Biochemist: The target is a bacterial putative zinc ribbon domain-containing protein: MHNNTCLACGMPLNDKSDFGMKNEQGSFCKHCITPDQKVKSCEEIFNGGVQFFMTAIPGTEKNFAERIVRKNMNNLPYWKKNKSLCLKGAIATDKEFQEILSKLG

The starting nanobody, numbered sequentially along its chain, is: EVQLVESGGGLVQAGGSLRLFCAASGFISDLANDAWLRQAPGKRREWVALIRYNGKIFYAKSVKDRFTISRDNAKNTVSLQMNSLKPEDTAIYFCAKITLQVFSIRVSWGQGTQVTVSS

Predicted starting complex, target first:
């Protein structure tokens, strides 16, 4: 994984305003750090992501947003390596992922 | 940010083939998904093919087994091989790069390239 993405959430870090911090593991965006510059817990990032999707794509059901966020976080090496119980549960199907893409067009 | 340019469209007889290309420049995320979409006259834009950043590939039912998406990360290009073309495939084809991550939803589109399939 390149230094241009947040390890915990996958956010592209090409804009300085999105940058949060860097440690020996890599870089993190502002959404994934605490005020005292530690990486947020899995639960904090997951719940924040669910709220982000529901706000960014109006009409998105919470359960659907949860499945999308769970899929995205489970695909990141950071969480695969540290296996987290907070990400256990249903993940979005390929069809559900494609459905959200059509709402963006 | 990222800029996308499609090429390879044109007029082709039913049963023929075309290969579309999408060249990307500017900032390119390692976690971007690449897609081809199309819009036929009077219809909504529909997705055609998707290749995820991890390499997993998906096709719309209407084009499965006839179209093949591929990606060359070294050249920052995505292509769509279209075989056994039908008049129903006539549309403007767009490539897109999509970041759909926990706190980031970004889509970049090309200008589109016309594909016309004559009977």
């Amino acid at each position: 994984m390149h230094n241009n993405t947040c390890l915990a959430c996958g956010m592209p870090l090409n804009d300085k305003s999105d940058f949060g911090m860097k440690n020996e593991q890599g870089s993190f965006c502002k959404h994934c750090i605490t005020p005292d510059q530690k990486v947020k817990s899995c639960e904090e990032i997951f719940n924040g992501g669910v709220q982000f999707f529901m706000t960014a794509i109006p009409g998105t059901e919470k359960n659907f947003a949860e499945r999308i966020v769970r899929k995205n976080m489970n695909n990141l090496p950071y969480w695969k390596k540290n296996k987290s119980l907070c990400l256990k549960g249903a993940i979005a199907t390929d069809k559900e992922f494609q459905e959200i893409l059509s709402k963006l067009g | 940010e990222v800029q996308l340019v499609e090429s390879g469209g044109g007029l082709v007889q039913a049963g023929g083939s075309l290969r579309l290309f999408c060249a990307a420049s500017g900032f390119i995320s390692d976690l971007a998904n690449d897609a081809w979409l199309r819009q036929a006259p009077g219809k909504r834009r529909e997705w055609v093919a998707l290749i995820r950043y991890n390499g997993k590939i998906f096709y719309a039912k209407s084009v499965k087994d006839r179209f093949t998406i591929s990606r060359d990360n070294a050249k920052n290009t995505v292509s769509l091989q279209m075989n056994s073309l039908k008049p129903e495939d006539t549309a403007i084809y767009f490539c897109a790069k999509i970041t759909l991550q926990v706190f980031s939803i970004r889509v970049s589109w090309g200008q589109g390239t016309q594909v016309t399939v004559s009977s």

Structural biologist: All the structures and effects we discuss come from computation, not from experiment.

Biochemist: The binder's Q101, in CDR3, touches target G10. What does Q101F do?

Structural biologist: It is predicted to be very harmful, so the starting sequence remains our working design. The variant cannot be placed reliably on the target, which leaves no contacts to explain why.

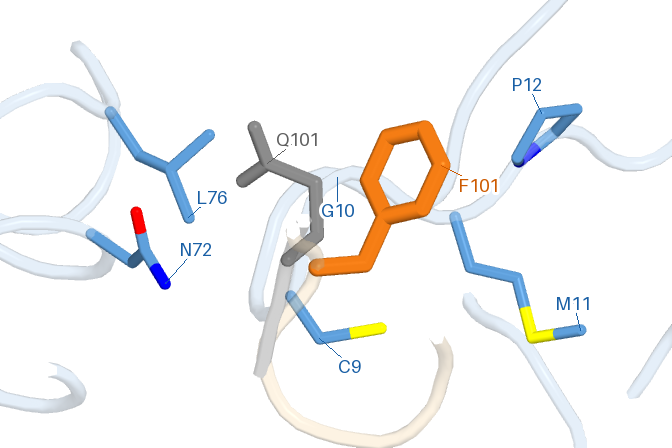
Q101F, with the old side chain gray, the new one orange, and target residues including G10, M11 and P12 blue. Dashes in these pictures mark polar contacts in a single prediction; a bond that most other predictions lack is treated as absent in the text.

Biochemist: In CDR2, L50 lies against Q98 and L101 on a target helix. How does L50W fare?

Structural biologist: It ranks higher and becomes the working design. Tryptophan keeps both partners, while binder R106 gains target P12 and binder W47 loses target Q98. The broad ring probably covers the helix more fully.

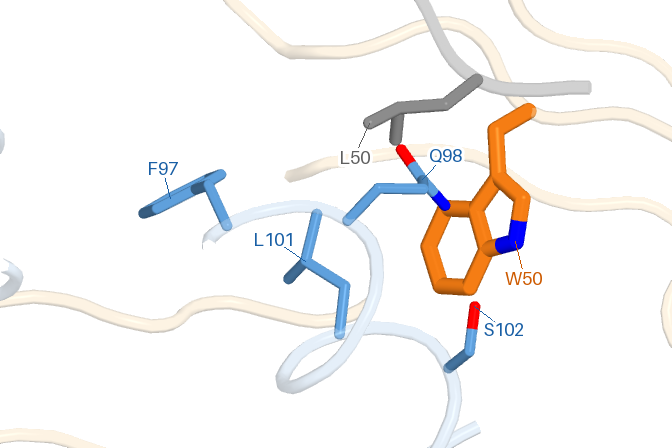
L50W beside target F97, Q98, L101 and S102.

Biochemist: CDR1's L31 and CDR3's Q101 both touch target G10. What about L31F/Q101F?

Structural biologist: The pair is predicted to impair binding severely and is dropped. No dependable arrangement emerges. Q101F has already done badly without L31F, so the effect of L31F is unclear.

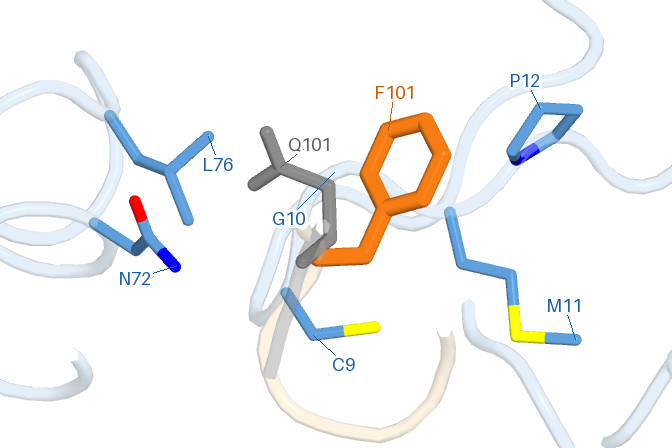
The Q101F substitution of L31F/Q101F, near target G10, M11 and P12.

Biochemist: Within CDR1, F27 meets target N3, P12 and N14, and N33 meets target L101. And F27H/N33W?

Structural biologist: That ranks far lower, so we keep neither. The binder's position becomes uncertain. Tryptophan may crowd the helix, or histidine may cover the target loop less well, but the two effects cannot be separated.

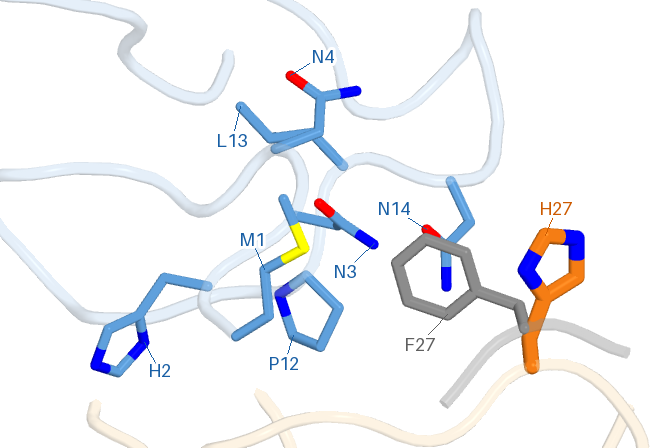
F27H with target residues including N3, P12 and N14.

Biochemist: CDR3's F103 sits among target C9, H31, C32, I45, G48 and G49. What happens with F103L?

Structural biologist: It is predicted to be strongly deleterious, and phenylalanine stays. Leucine retains target C9, H31 and G48 but loses C32, I45 and G49. Helix glycines leave a hollow that a flat ring can fill, and leucine seems too short to span it.

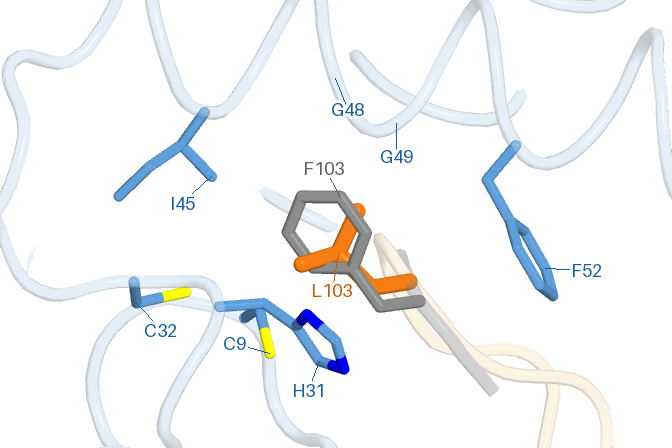
F103L amid target C9, H31, C32, I45, G48 and G49.

Biochemist: Binder Q101 still rests on target G10. What does Q101F alone do with W50 present?

Structural biologist: It ranks lower than the working design and is set aside. The ring reaches target G10, M11 and P12, and binder Y53 gains target N75. However, binder F27, L31 and F58 lose target N14, G10 and Q98, respectively. Accommodating the ring may cost more than it returns.

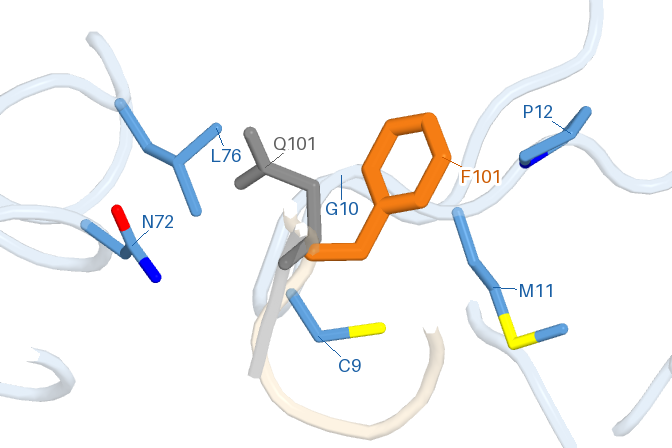
Q101F alongside the target segment from C9 to P12.

Biochemist: CDR2's R52 forms a salt bridge with target D94, touches F97 and L101, and lies near the target's positive K71. With binder Q101 on target G10, how does R52L/Q101F do?

Structural biologist: It is predicted to improve binding, and both substitutions enter the working design. Binder L52 touches target D94, and F101 again covers target G10, M11 and P12. The salt bridges from binder R52 and K56 to D94 disappear. Only R52L distinguishes this from the previous variant, so it helps in this setting, plausibly by relieving repulsion from K71. Whether F101 adds anything is unknown.

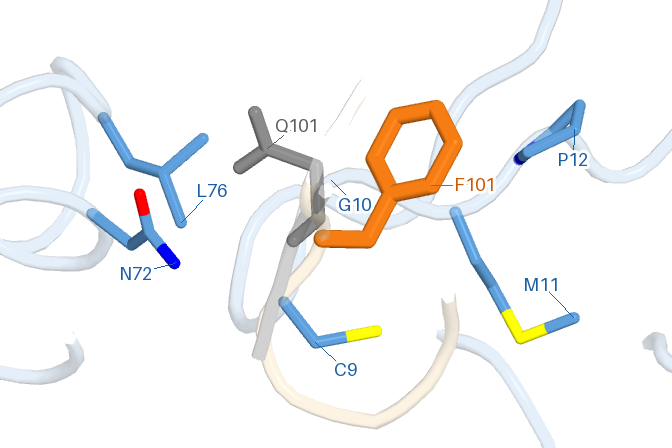
The Q101F substitution of R52L/Q101F, beside target G10, M11 and P12.

Biochemist: D30 in CDR1 has no consistent partner, and N54 in CDR2 hydrogen-bonds to target D94. What of D30F/N54Q?

Structural biologist: It is predicted to be neutral and is not adopted. Glutamine preserves the hydrogen bond, while phenylalanine only grazes target N75, L76 and P77. Apparently either amide serves, and the ring buries little surface.

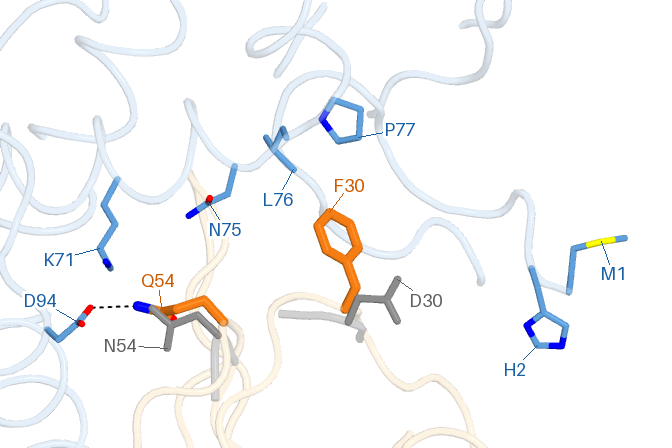
D30F/N54Q with target residues including N75, L76, P77 and D94.

Biochemist: CDR2's Y53 contacts target K71, N75 and F97, with a hydrogen bond to N75. How about Y53V?

Structural biologist: That is predicted to be harmful, so tyrosine remains. Valine just brushes N75 and loses the rest, probably because it lacks both the reach and the hydroxyl group.

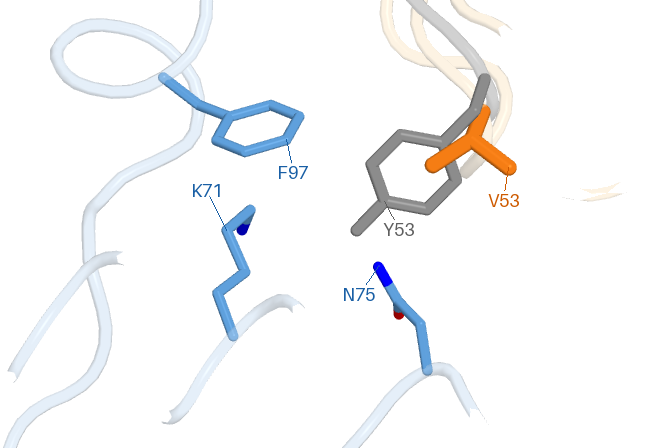
Y53V next to target K71, N75 and F97.

Biochemist: Binder L31 now touches target N75, and binder N33 touches target L101. What does L31Y/N33L give?

Structural biologist: It ranks much lower and is discarded. There is no trustworthy model of the complex to show why. Both variants replacing N33 do badly, hinting that this small polar residue matters, but each carries another substitution.

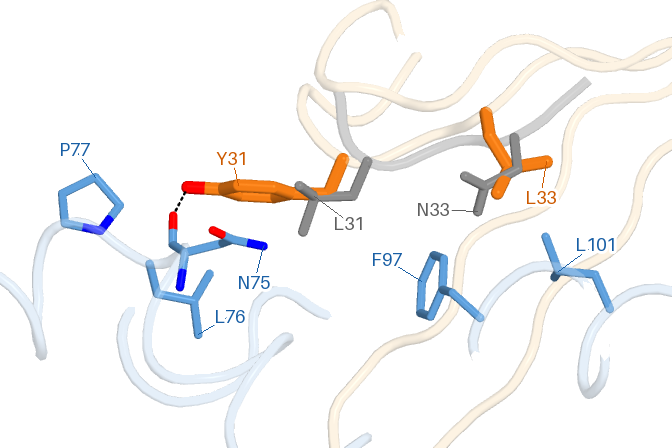
L31Y/N33L near target N75, L76, P77, F97 and L101.

Biochemist: F58 in CDR2 lies along target D94, K95 and Q98. And F58Y?

Structural biologist: It is predicted to be harmless but brings no gain, so F58 stays. Tyrosine keeps those contacts and adds a hydrogen bond to the K95 backbone, which may only repay the cost of taking its hydroxyl out of water.

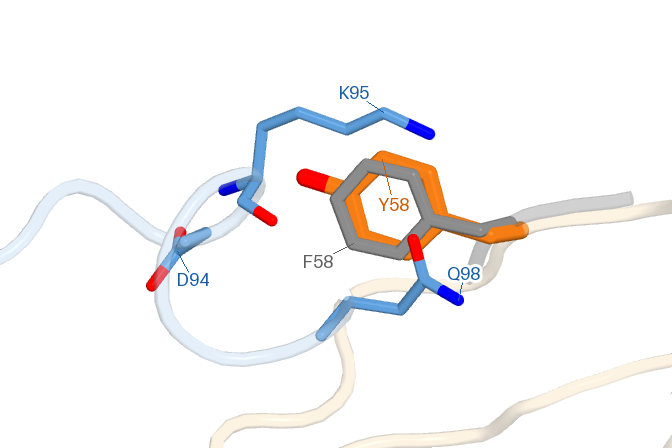
F58Y beside target D94, K95 and Q98.

Biochemist: Binder W50 now covers target Q98, L101 and S102 and hydrogen-bonds to S102. What does the reversal W50L do?

Structural biologist: It is predicted to impair binding, so we retain tryptophan. Leucine reaches Q98 and L101 but loses S102 entirely, and binder I98 loses target L104. This supports the idea that the helix favors a broad side chain here.

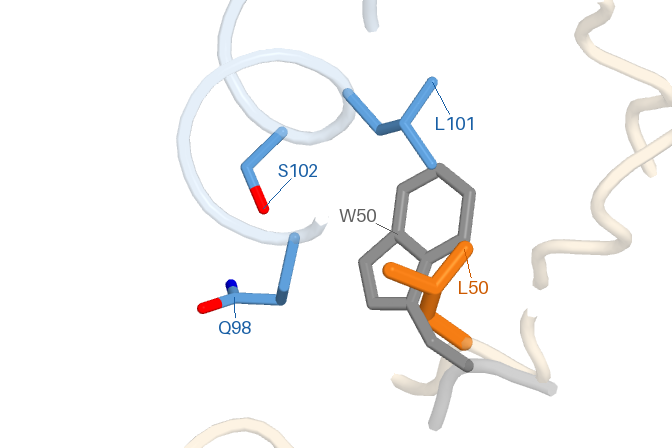
W50L against target Q98, L101 and S102.

Biochemist: CDR1's A32 has no lasting target contact, while W50 has those same helix partners. What about A32S/W50L?

Structural biologist: This ranks lower too and is not kept. Serine finds no steady partner, and leucine again loses target S102. Since W50L alone is predicted to be deleterious, it could account for the drop.

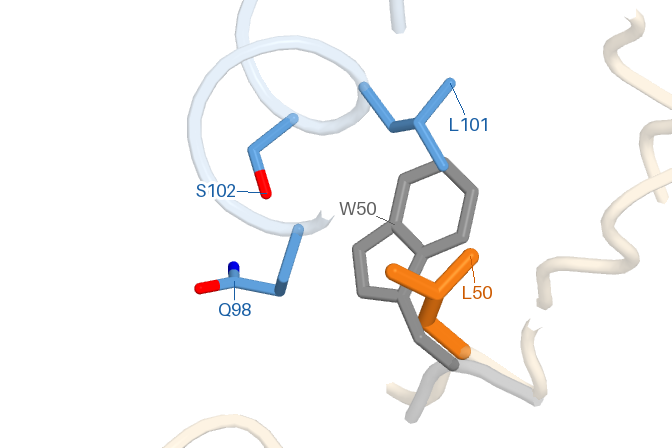
The W50L substitution of A32S/W50L, with target Q98, L101 and S102.

Biochemist: K56 in CDR2 rests against target D94. How does K56Y compare?

Structural biologist: It ranks about level, leaving the working design unchanged. Tyrosine also rests against D94, suggesting that a positive charge is dispensable here.

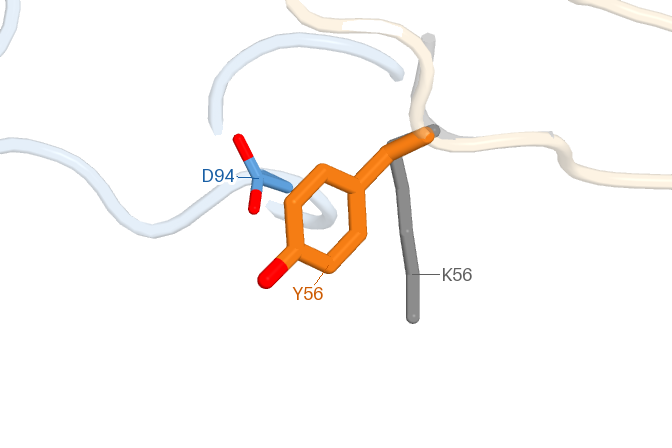
K56Y beside target D94.

Biochemist: And K56R, at that same contact with target D94?

Structural biologist: It is predicted to be neutral, so lysine stays. Arginine forms a salt bridge with D94, while binder I105 loses target I57. Competition from water may leave that bridge worth little.

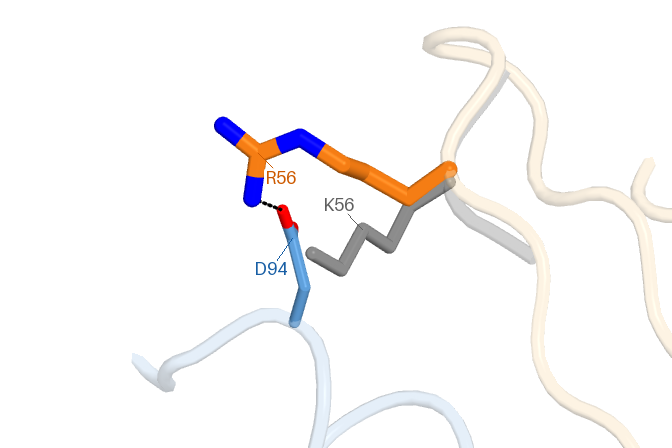
K56R beside target D94.

Biochemist: CDR3's L100 nestles against target F53, F97 and L101. What follows from L100R?

Structural biologist: It is predicted to be highly deleterious and is rejected. No convincing bound structure results. The likely problem is a charge forced into a hydrophobic patch, close to the target's positive K71.

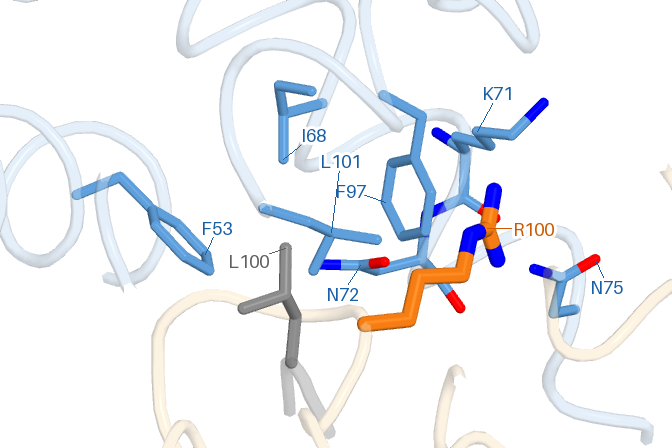
L100R overlaid on the working design's pose, among target residues including F53, K71, F97 and L101.

Biochemist: Binder W50 contacts target Q98, L101 and S102, and binder F101 contacts target G10, M11 and P12. How does W50L/F101M fare?

Structural biologist: It ranks lower, and both aromatic residues stay. Leucine loses target S102, while methionine keeps target G10 and P12 but loses M11. W50L alone gives a similar outcome, so F101M cannot be assigned a cost.

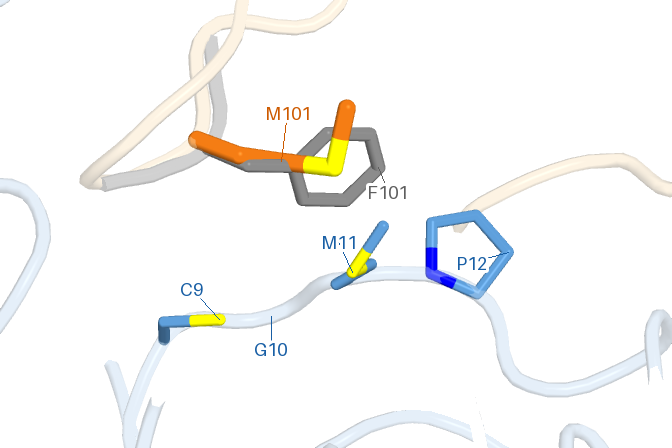
F101M next to target C9, G10, M11 and P12.

Biochemist: What about W50Y, where the binder's tryptophan covers target Q98 and L101 and hydrogen-bonds to S102?

Structural biologist: It is predicted to be harmless, though no better, so W50 remains. Tyrosine touches Q98, L101 and S102 without the hydrogen bond. Binder I98 loses target L104, as it does with leucine. Aromatic coverage therefore seems more important than either that bond or that contact.

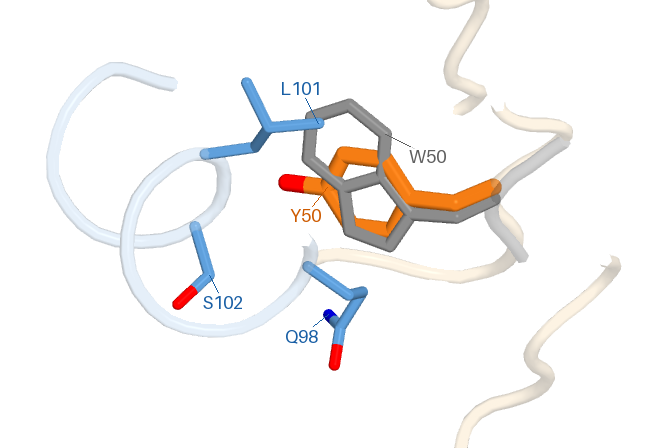
W50Y against target Q98, L101 and S102.

Biochemist: Which design comes out best overall?

Structural biologist: The one carrying L50W/R52L/Q101F, which ranks far higher than the start and has a confidently predicted interface: EVQLVESGGGLVQAGGSLRLFCAASGFISDLANDAWLRQAPGKRREWVAWILYNGKIFYAKSVKDRFTISRDNAKNTVSLQMNSLKPEDTAIYFCAKITLFVFSIRVSWGQGTQVTVSS

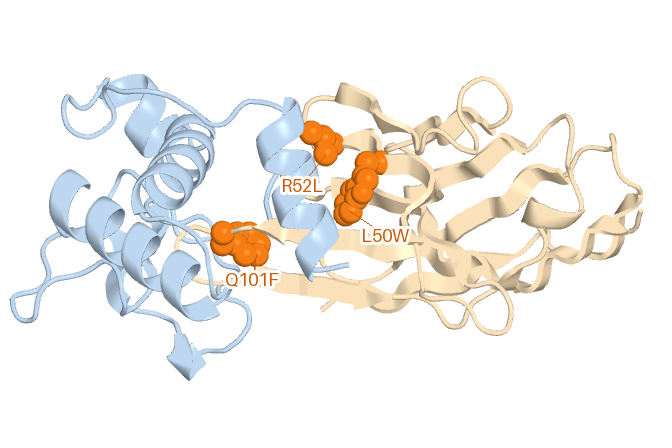
The whole final complex, with the target pale blue, the binder pale orange and L50W/R52L/Q101F as orange spheres.

Biochemist: So what does this target want from a binder?

Structural biologist: The predictions favor a hydrophobic CDR3, with the ring of F103 over target G48 and G49, and nonpolar L100 against target F53, F97 and L101. In the model, binder V102 also makes a backbone hydrogen bond with target C9, and binder I105 meets target F52, F53, I57 and L104, though no variant probes either. Binder F101 covers the target loop from G10 to P12, but appears in a higher-ranking design only alongside R52L.

In CDR2, they favor tryptophan or tyrosine at 50, uncharged leucine over arginine at 52, and a tyrosine at 53 that reaches target N75. Binder positions 54, 56 and 58 tolerate the substitutions tried, and an extra hydrogen bond or salt bridge there brings no predicted gain. The things to avoid in the binder are smaller aliphatic side chains at 50, 53 and 103, positive charge at 100 and probably 52, and, more tentatively, added bulk around 31 and 33 in CDR1.